# A nanobody against a response regulator receiver protein

The binder covered a mixed surface on a response regulator receiver protein from Thermodesulfobacteriota: an acid-rich helix near the end of the chain, a loop and strand beside it, and neighbouring helices bearing arginines.

Target sequence: MTIHVLLVDDEVDFVQTLAERLRIRGMTVDTAHDGEHALQIVNDCGASVMVLDLRLPGMDGLEVLRHVRKQCPRMQVIMLTGHGGRKDEDSARVIGAYEYLNKPVDISQLSEVIAAAAEEAALQGAE

Starting nanobody: QVQLVESGGGLVQAGGSLRLSCAASGFTGGIIWVYWYRQAPGKEREWVAAIAYRSSYTRYADSVKGRFTISRDNAKNTVYLQMNSLKPEDTAVYYCNVYQRRRGELARNYWGQGTQVTVSA

This is the structural model for those sequences.
Amino acid sequence: MTIHVLLVDDEVDFVQTLAERLRIRGMTVDTAHDGEHALQIVNDCGASVMVLDLRLPGMDGLEVLRHVRKQCPRMQVIMLTGHGGRKDEDSARVIGAYEYLNKPVDISQLSEVIAAAAEEAALQGAE
Amino acid sequence: QVQLVESGGGLVQAGGSLRLSCAASGFTGGIIWVYWYRQAPGKEREWVAAIAYRSSYTRYADSVKGRFTISRDNAKNTVYLQMNSLKPEDTAVYYCNVYQRRRGELARNYWGQGTQVTVSA
């Protein structure tokens, strides 16, 4: 099974580096640098996992998360942010994020959480 | 209806072991994660370990990695925390937390009452 990941983060160099590392690990990776572009890609519900930065230009990452939970409920969203606010984590979990991680993150750890999220997406798709 | 009951805490000497249990009842599916947290006197509650309910994935805080092991028995709706090589710094109230997410509902976190672990020098 090929894991399809959508990375959403406004830091272009970070996203490109992370996407390449995940592709080397066998994943299919799409990227978006703002919330509106992310939601356009999400419309077909093709990704199994989204890795989503909390802070995006013009749109709160929590707003993206709310949209995904409504439109593509099987897609698992992992929050990945440089800010470690407890209130943001609590909000993300209530909305239904799969997990909440702080930057910096080890690529091996992130890959494992993505794989767990993809497994959950597949299980929810089956029933 | 939903209940989380932690047990297995107590007083133990440094270097010793304890096994905590978190028994969950009243859940009708949708458990995504089970976590252990702890709170030492005068400190904020901190995350200790996580287990994905429907996969083999586990994750540990750096302070306990290699010493603590989280496991589960889904047939009994029970999650365990095996704590080895205990240190006085591990003294805290340990809490079980269940992250439940069901289709069409807001996600919910459920917390147990906690179980005291005291590690003497």

Residues are numbered sequentially along each chain, not by an antibody scheme. All structures and binding effects described here were predicted by computation, not measured. Each step was compared with the incumbent, the best design so far, and its edits were carried forward only if the variant replaced it.

## Contacts around the target's Glu99, Arg93 and Glu120

Step 1 put lysine in place of Arg59, a CDR2 residue that formed a salt bridge with the target's Glu99 and rested against its Leu101. The edit was predicted to be very harmful. No reliable complex emerged. Lysine kept the charge, so the site probably needed arginine's reach or its flat, hydrogen-bonding guanidinium group.

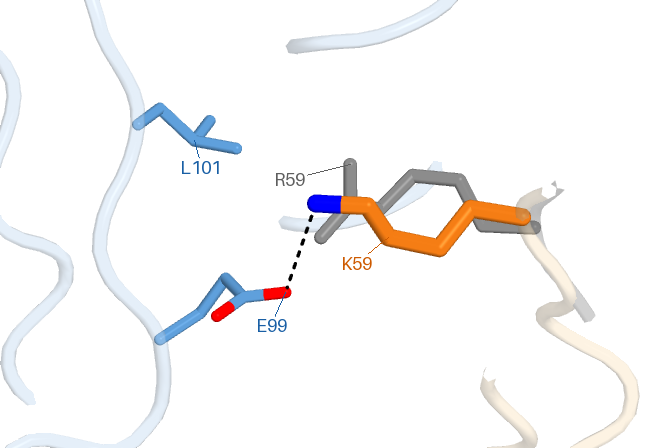
Lysine in place of Arg59 near the target's Glu99 and Leu101, with the old side chain gray, the new one orange and target residues blue. The close-ups each come from a single predicted structure, whose polar contacts are dashed; the discussion ignores those that don't recur across predictions.

Step 2 tried leucine in place of Tyr99 in CDR3. The tyrosine lay against the target's Arg93 and hydrogen-bonded to the backbone of Arg93 and Ala97. This was predicted to be severely harmful, and the binder's position became uncertain. A purely hydrocarbon side chain may have been poorly suited to those polar backbone groups.

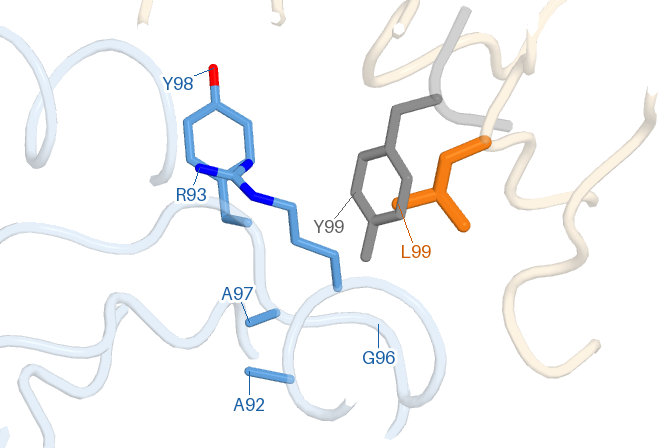
Leucine in place of Tyr99, with the target's Arg93, Ala97 and Tyr98.

In step 3, tyrosine went in place of CDR2's Arg54, which paired with the target's Glu120 and leaned on its Leu123. The prediction was strongly harmful, with no dependable binding arrangement. A neutral ring could not supply a salt bridge, a likely cost beside this acidic helix.

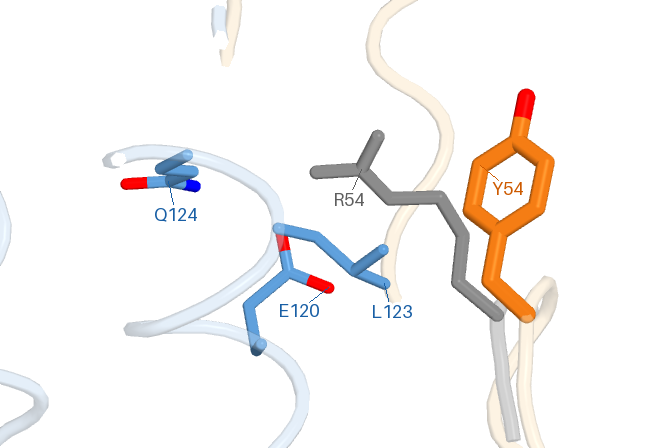
Tyrosine in place of Arg54, overlaid on the earlier pose, with the target's Glu120, Leu123 and Gln124.

Step 4 combined three CDR3 edits: glutamine in place of Tyr99, leucine in place of Arg102 and glutamate in place of Leu106. Tyr99 held its backbone hydrogen bonds around the target's Arg93, Arg102 had no stable partner, and Leu106 grazed the target's Val94. Together they were predicted to be helpful, and the variant became the incumbent.

Glu106 formed a salt bridge with the target's Arg66 and settled against Val94, while Gln99 and Leu102 only brushed the target's Arg93 and Arg69, respectively. The binder's Glu105 gained a backbone hydrogen bond to Arg69, and its Arg101 stopped packing against that residue. A less positive loop plausibly suited this arginine-rich patch, though no single edit could be credited. Tyrosine's hydrogen bonds were evidently dispensable in this combination.

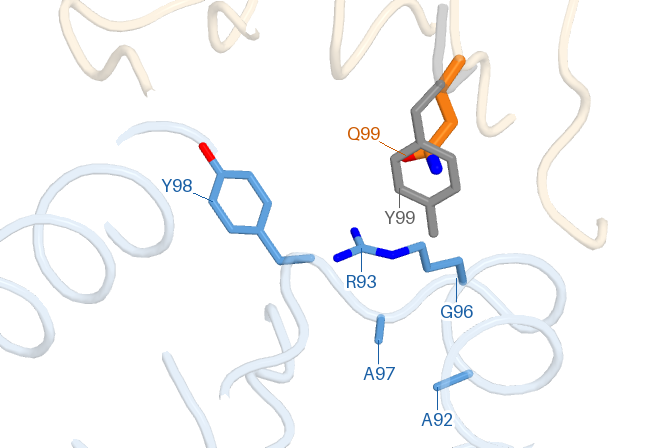
Glutamine in place of Tyr99, with the target's Arg93, Ala97 and Tyr98.

## The target's Tyr98 and Glu99

Step 5 placed tyrosine in place of Arg59, whose salt bridge with the target's Glu99 now brought it near the like-charged Arg93. The edit was predicted to be highly harmful, leaving no trustworthy model of the complex. As with lysine, losing the particular arginine–glutamate pairing seemed the likely cause.

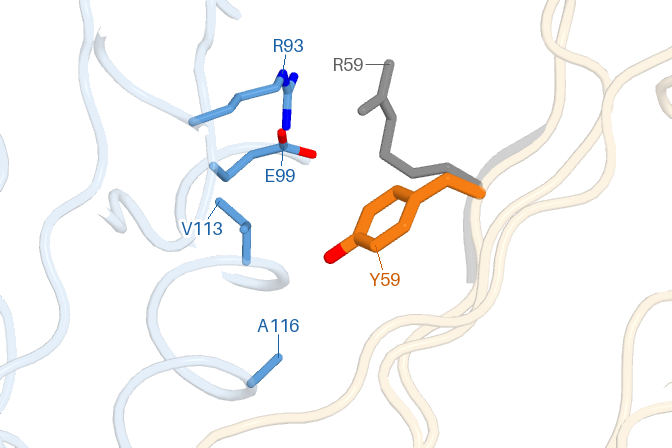
Tyrosine in place of Arg59, overlaid on the earlier pose, with the target's Arg93 and Glu99.

Step 6 used valine in place of Ile32, a CDR1 residue nestled against the target's Tyr98 and Glu120. It too was predicted to be very harmful. Valine kept the same partners, and the binder's Glu44 even gained a salt bridge with the target's Arg86, so the contacts did not explain the loss.

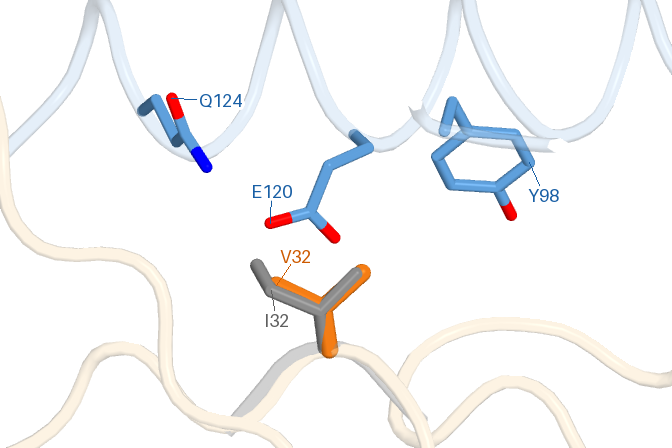
Valine in place of Ile32, with the target's Tyr98, Glu120 and Gln124.

Step 7 brought methionine in place of Trp33, lysine in place of Gln99 and proline in place of Glu106. Trp33, in CDR1, lay against the target's Tyr98 and hydrogen-bonded to its backbone. Gln99 skimmed the target's Arg93, and Glu106 engaged its Arg66 and Val94. The set was predicted to be severely harmful and gave no credible complex. Removing the indole, adding positive charge near Arg93 and losing the acid could each have contributed.

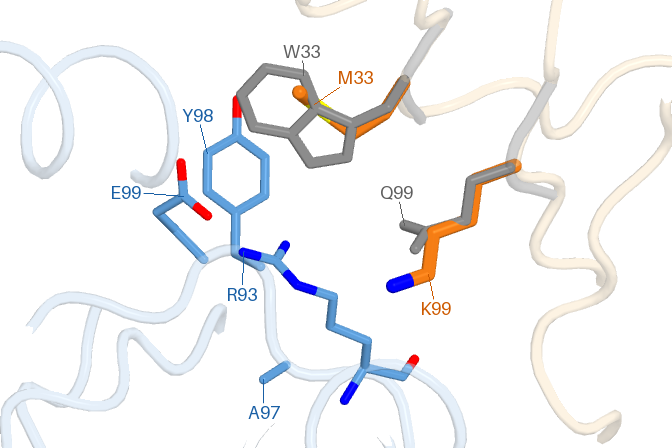
Methionine in place of Trp33 and lysine in place of Gln99, overlaid on the earlier pose, with the target's Arg93, Tyr98 and Glu99.

## The CDR3 loop and the CDR1–CDR2 face

Step 8 introduced proline in place of Arg103, which rested on the target's Pro73. Proline was predicted to be helpful, and this design took over as the incumbent. The new residue made no lasting contact with the target. The benefit may have come from stiffening CDR3 or from shedding another positive charge near the target's arginines.

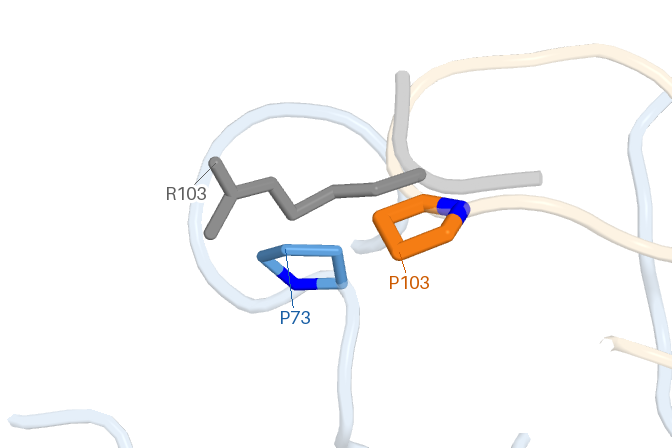
Proline in place of Arg103, with the target's Pro73.

Step 9 set tryptophan in place of Ser55, a CDR2 residue touching the target's Ala116. The predicted effect was very harmful, and the binder could no longer be placed with confidence. There was probably too little room against the helix for so large a ring.

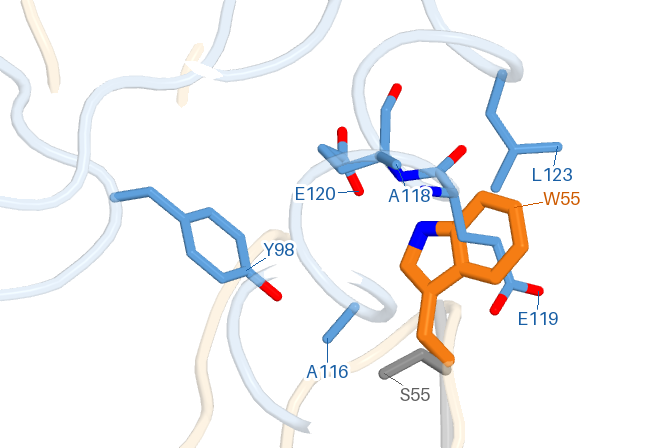
Tryptophan in place of Ser55, overlaid on the earlier pose, with the target's Ala116, Glu119 and Glu120.

Step 10 tested proline in place of Gly104, which lightly touched the target's Arg69 and Pro73. This proline was predicted to be strongly harmful. It found no stable partner, and the backbone hydrogen bond from the binder's Glu105 to Arg69 disappeared. The loop may have needed a conformation that glycine allows and proline forbids.

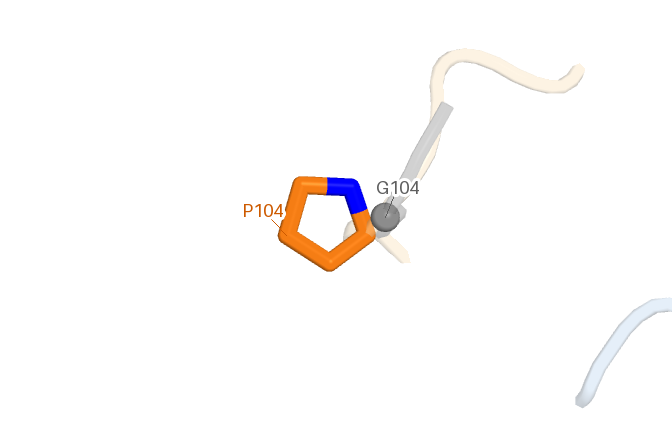
Proline in place of Gly104, with no target residue near enough to be drawn.

Step 11 had glutamate in place of Trp33, glutamate in place of Arg54 and proline in place of Glu105. Trp33 held the target's Tyr98, Arg54 now bridged its Glu120 and Glu127 while touching Leu123, and Glu105 had the backbone bond to its Arg69. The combination was predicted to be highly harmful, with no reliable docking. Charge repulsion at position 54 was a plausible cause, but the edits could not be separated.

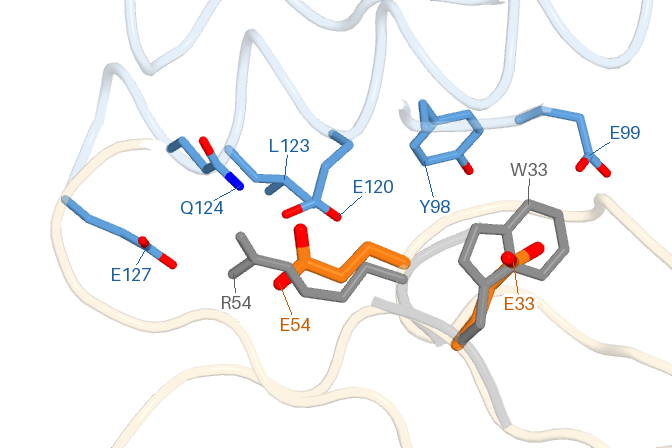
Glutamate in place of both Arg54 and Trp33, overlaid on the earlier pose, with the target's Tyr98, Glu99, Glu120 and Glu127.

Step 12 made one edit, arginine in place of Trp33, the residue that lay against the target's Tyr98 and bonded to its backbone. It was predicted to be very harmful, and no convincing complex formed. Arginine can also donate hydrogen bonds, which suggested that the indole's broad, rigid shape mattered.

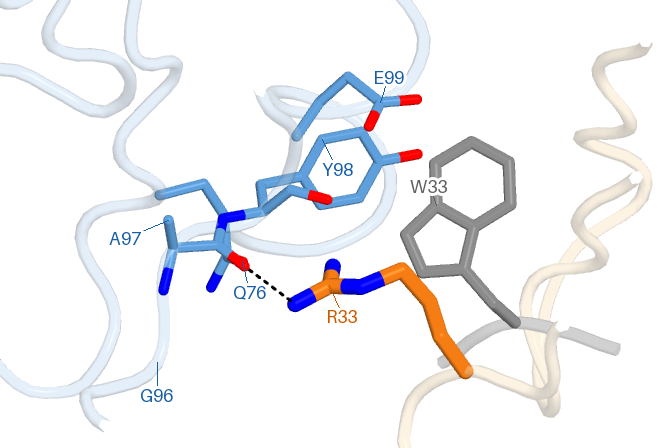
Arginine in place of Trp33, with the target's Ala97, Tyr98 and Glu99.

Step 13 put phenylalanine in place of Asn109, a CDR3 residue with no consistent target contact. The edit was predicted to be helpful and was kept in a new incumbent. The ring settled against the target's Arg93 and Val94, and the binder's Arg101 again packed against the target's Arg69. Phenylalanine probably buried nonpolar surface on the valine and along the arginine side chain.

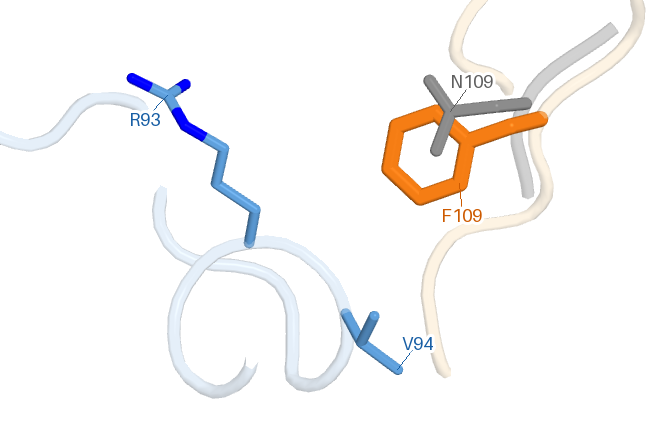
Phenylalanine in place of Asn109, with the target's Arg93 and Val94.

## Along the target's acidic helix

Step 14 combined lysine in place of Arg54, phenylalanine in place of Tyr57 and aspartate in place of Glu105. Arg54 reached the target's Glu120, Leu123 and Glu127, Tyr57 covered its Glu112, Val113 and Ala116, and Glu105 bonded to its Arg69. Though chemically conservative, the edits were predicted to be severely harmful. Phe57 and Asp105 kept the old contacts, but Lys54 missed Glu127, and the binder's Ser55 left the target's Ala116. A looser hold on the helix was one possible explanation.

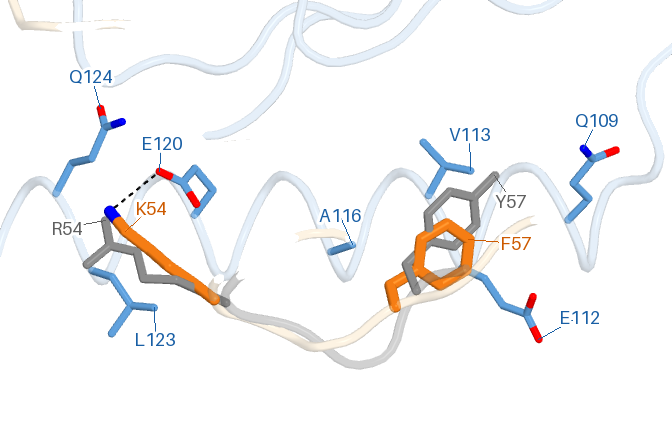
Lysine in place of Arg54 and phenylalanine in place of Tyr57, with the target's Glu112, Val113, Ala116 and Glu120.

Step 15 tried leucine in place of Trp33, serine in place of Arg54 and methionine in place of Leu102. Trp33 contacted the target's Tyr98 and Glu99, Arg54 bridged its Glu120 and Glu127, and Leu102 grazed its Arg69. The result was predicted to be very harmful.

Leu33 still touched Tyr98 but lacked the hydrogen bond, and Ser54 merely brushed the target's Leu123. Met102 gained a backbone hydrogen bond to Arg69. The binder's Ile31 took over Ile32's partners and reached the target's Gln76, while Ser55 lost its contact. The rearrangement apparently could not make up for the missing indole and salt bridges.

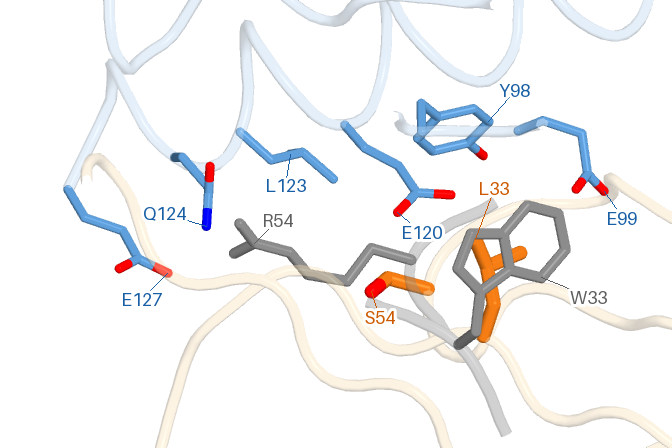
Serine in place of Arg54 and leucine in place of Trp33, with the target's Tyr98, Glu99, Glu120 and Leu123.

Step 16 used serine in place of Gly30, threonine in place of Ser55 and glycine in place of Ala107. Gly30 had no regular partner, Ser55 touched the target's Ala116, and Ala107 sat against its Val94 with a backbone-to-backbone hydrogen bond. These edits were predicted to be strongly harmful.

Ser30 hydrogen-bonded to the target's Glu127, Thr55 added contact with its Glu119, and the binder's Gln99 bonded to the backbone of Arg93. Gly107 kept the backbone bond but lost the packing. That loss, extra loop flexibility or crowding at position 55 might have outweighed the gains, but the contacts left the cause unclear.

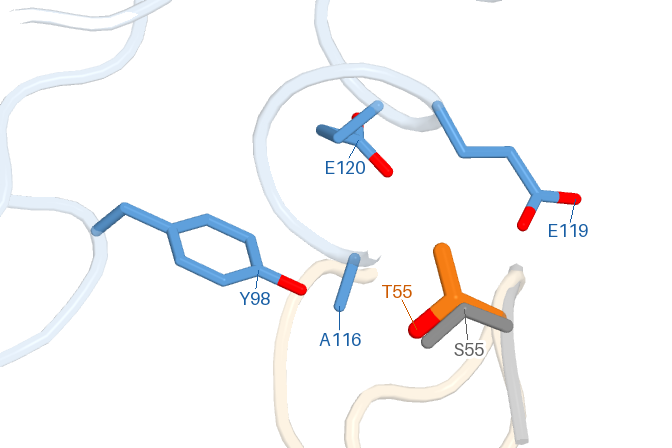
Threonine in place of Ser55, with the target's Ala116, Glu119 and Glu120.

## The interface as a whole

The best design was the incumbent from step 13, carrying Gln99, Leu102, Pro103, Glu106 and Phe109, all in CDR3. It was predicted to be far better than the starting nanobody, with a confidently modelled interface.

Final nanobody: QVQLVESGGGLVQAGGSLRLSCAASGFTGGIIWVYWYRQAPGKEREWVAAIAYRSSYTRYADSVKGRFTISRDNAKNTVYLQMNSLKPEDTAVYYCNVQQRLPGEEARFYWGQGTQVTVSA

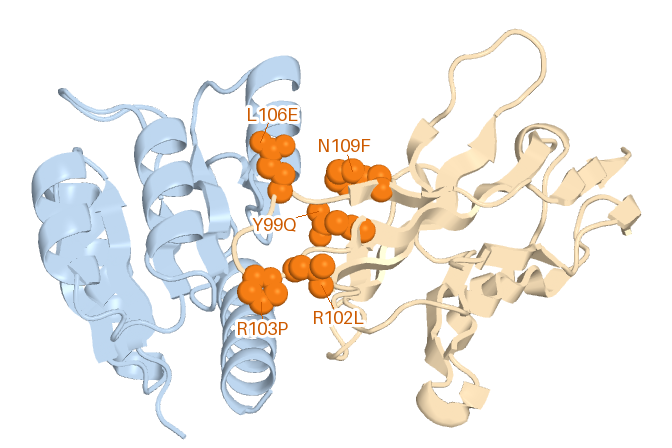
The final complex, with the target pale blue, the binder pale orange and side chains that differ from the start as orange spheres.

The predictions favored preserving the CDR1 and CDR2 contacts: isoleucine at 32 and tryptophan at 33 against the target's Tyr98, arginine at 54 for its Glu120 and Glu127, and arginine at 59 for its Glu99. Along the helix, they favored a small serine at 55, with Tyr57 retained beside it.

In CDR3, they favored less positive charge, proline at 103, glycine at 104 and an aromatic ring at 109 over the target's Arg93 and Val94. Ala107 and Glu106 also lay against Val94, though Glu106's salt bridge was absent from the final model. Arg101, never edited, hydrogen-bonded to the target's Gln76 and the backbone of Gly96. The changes to avoid, by these predictions, were bulk at 55, leucine at 99, proline at 104 and replacement of the main CDR1 and CDR2 contacts, even by close relatives.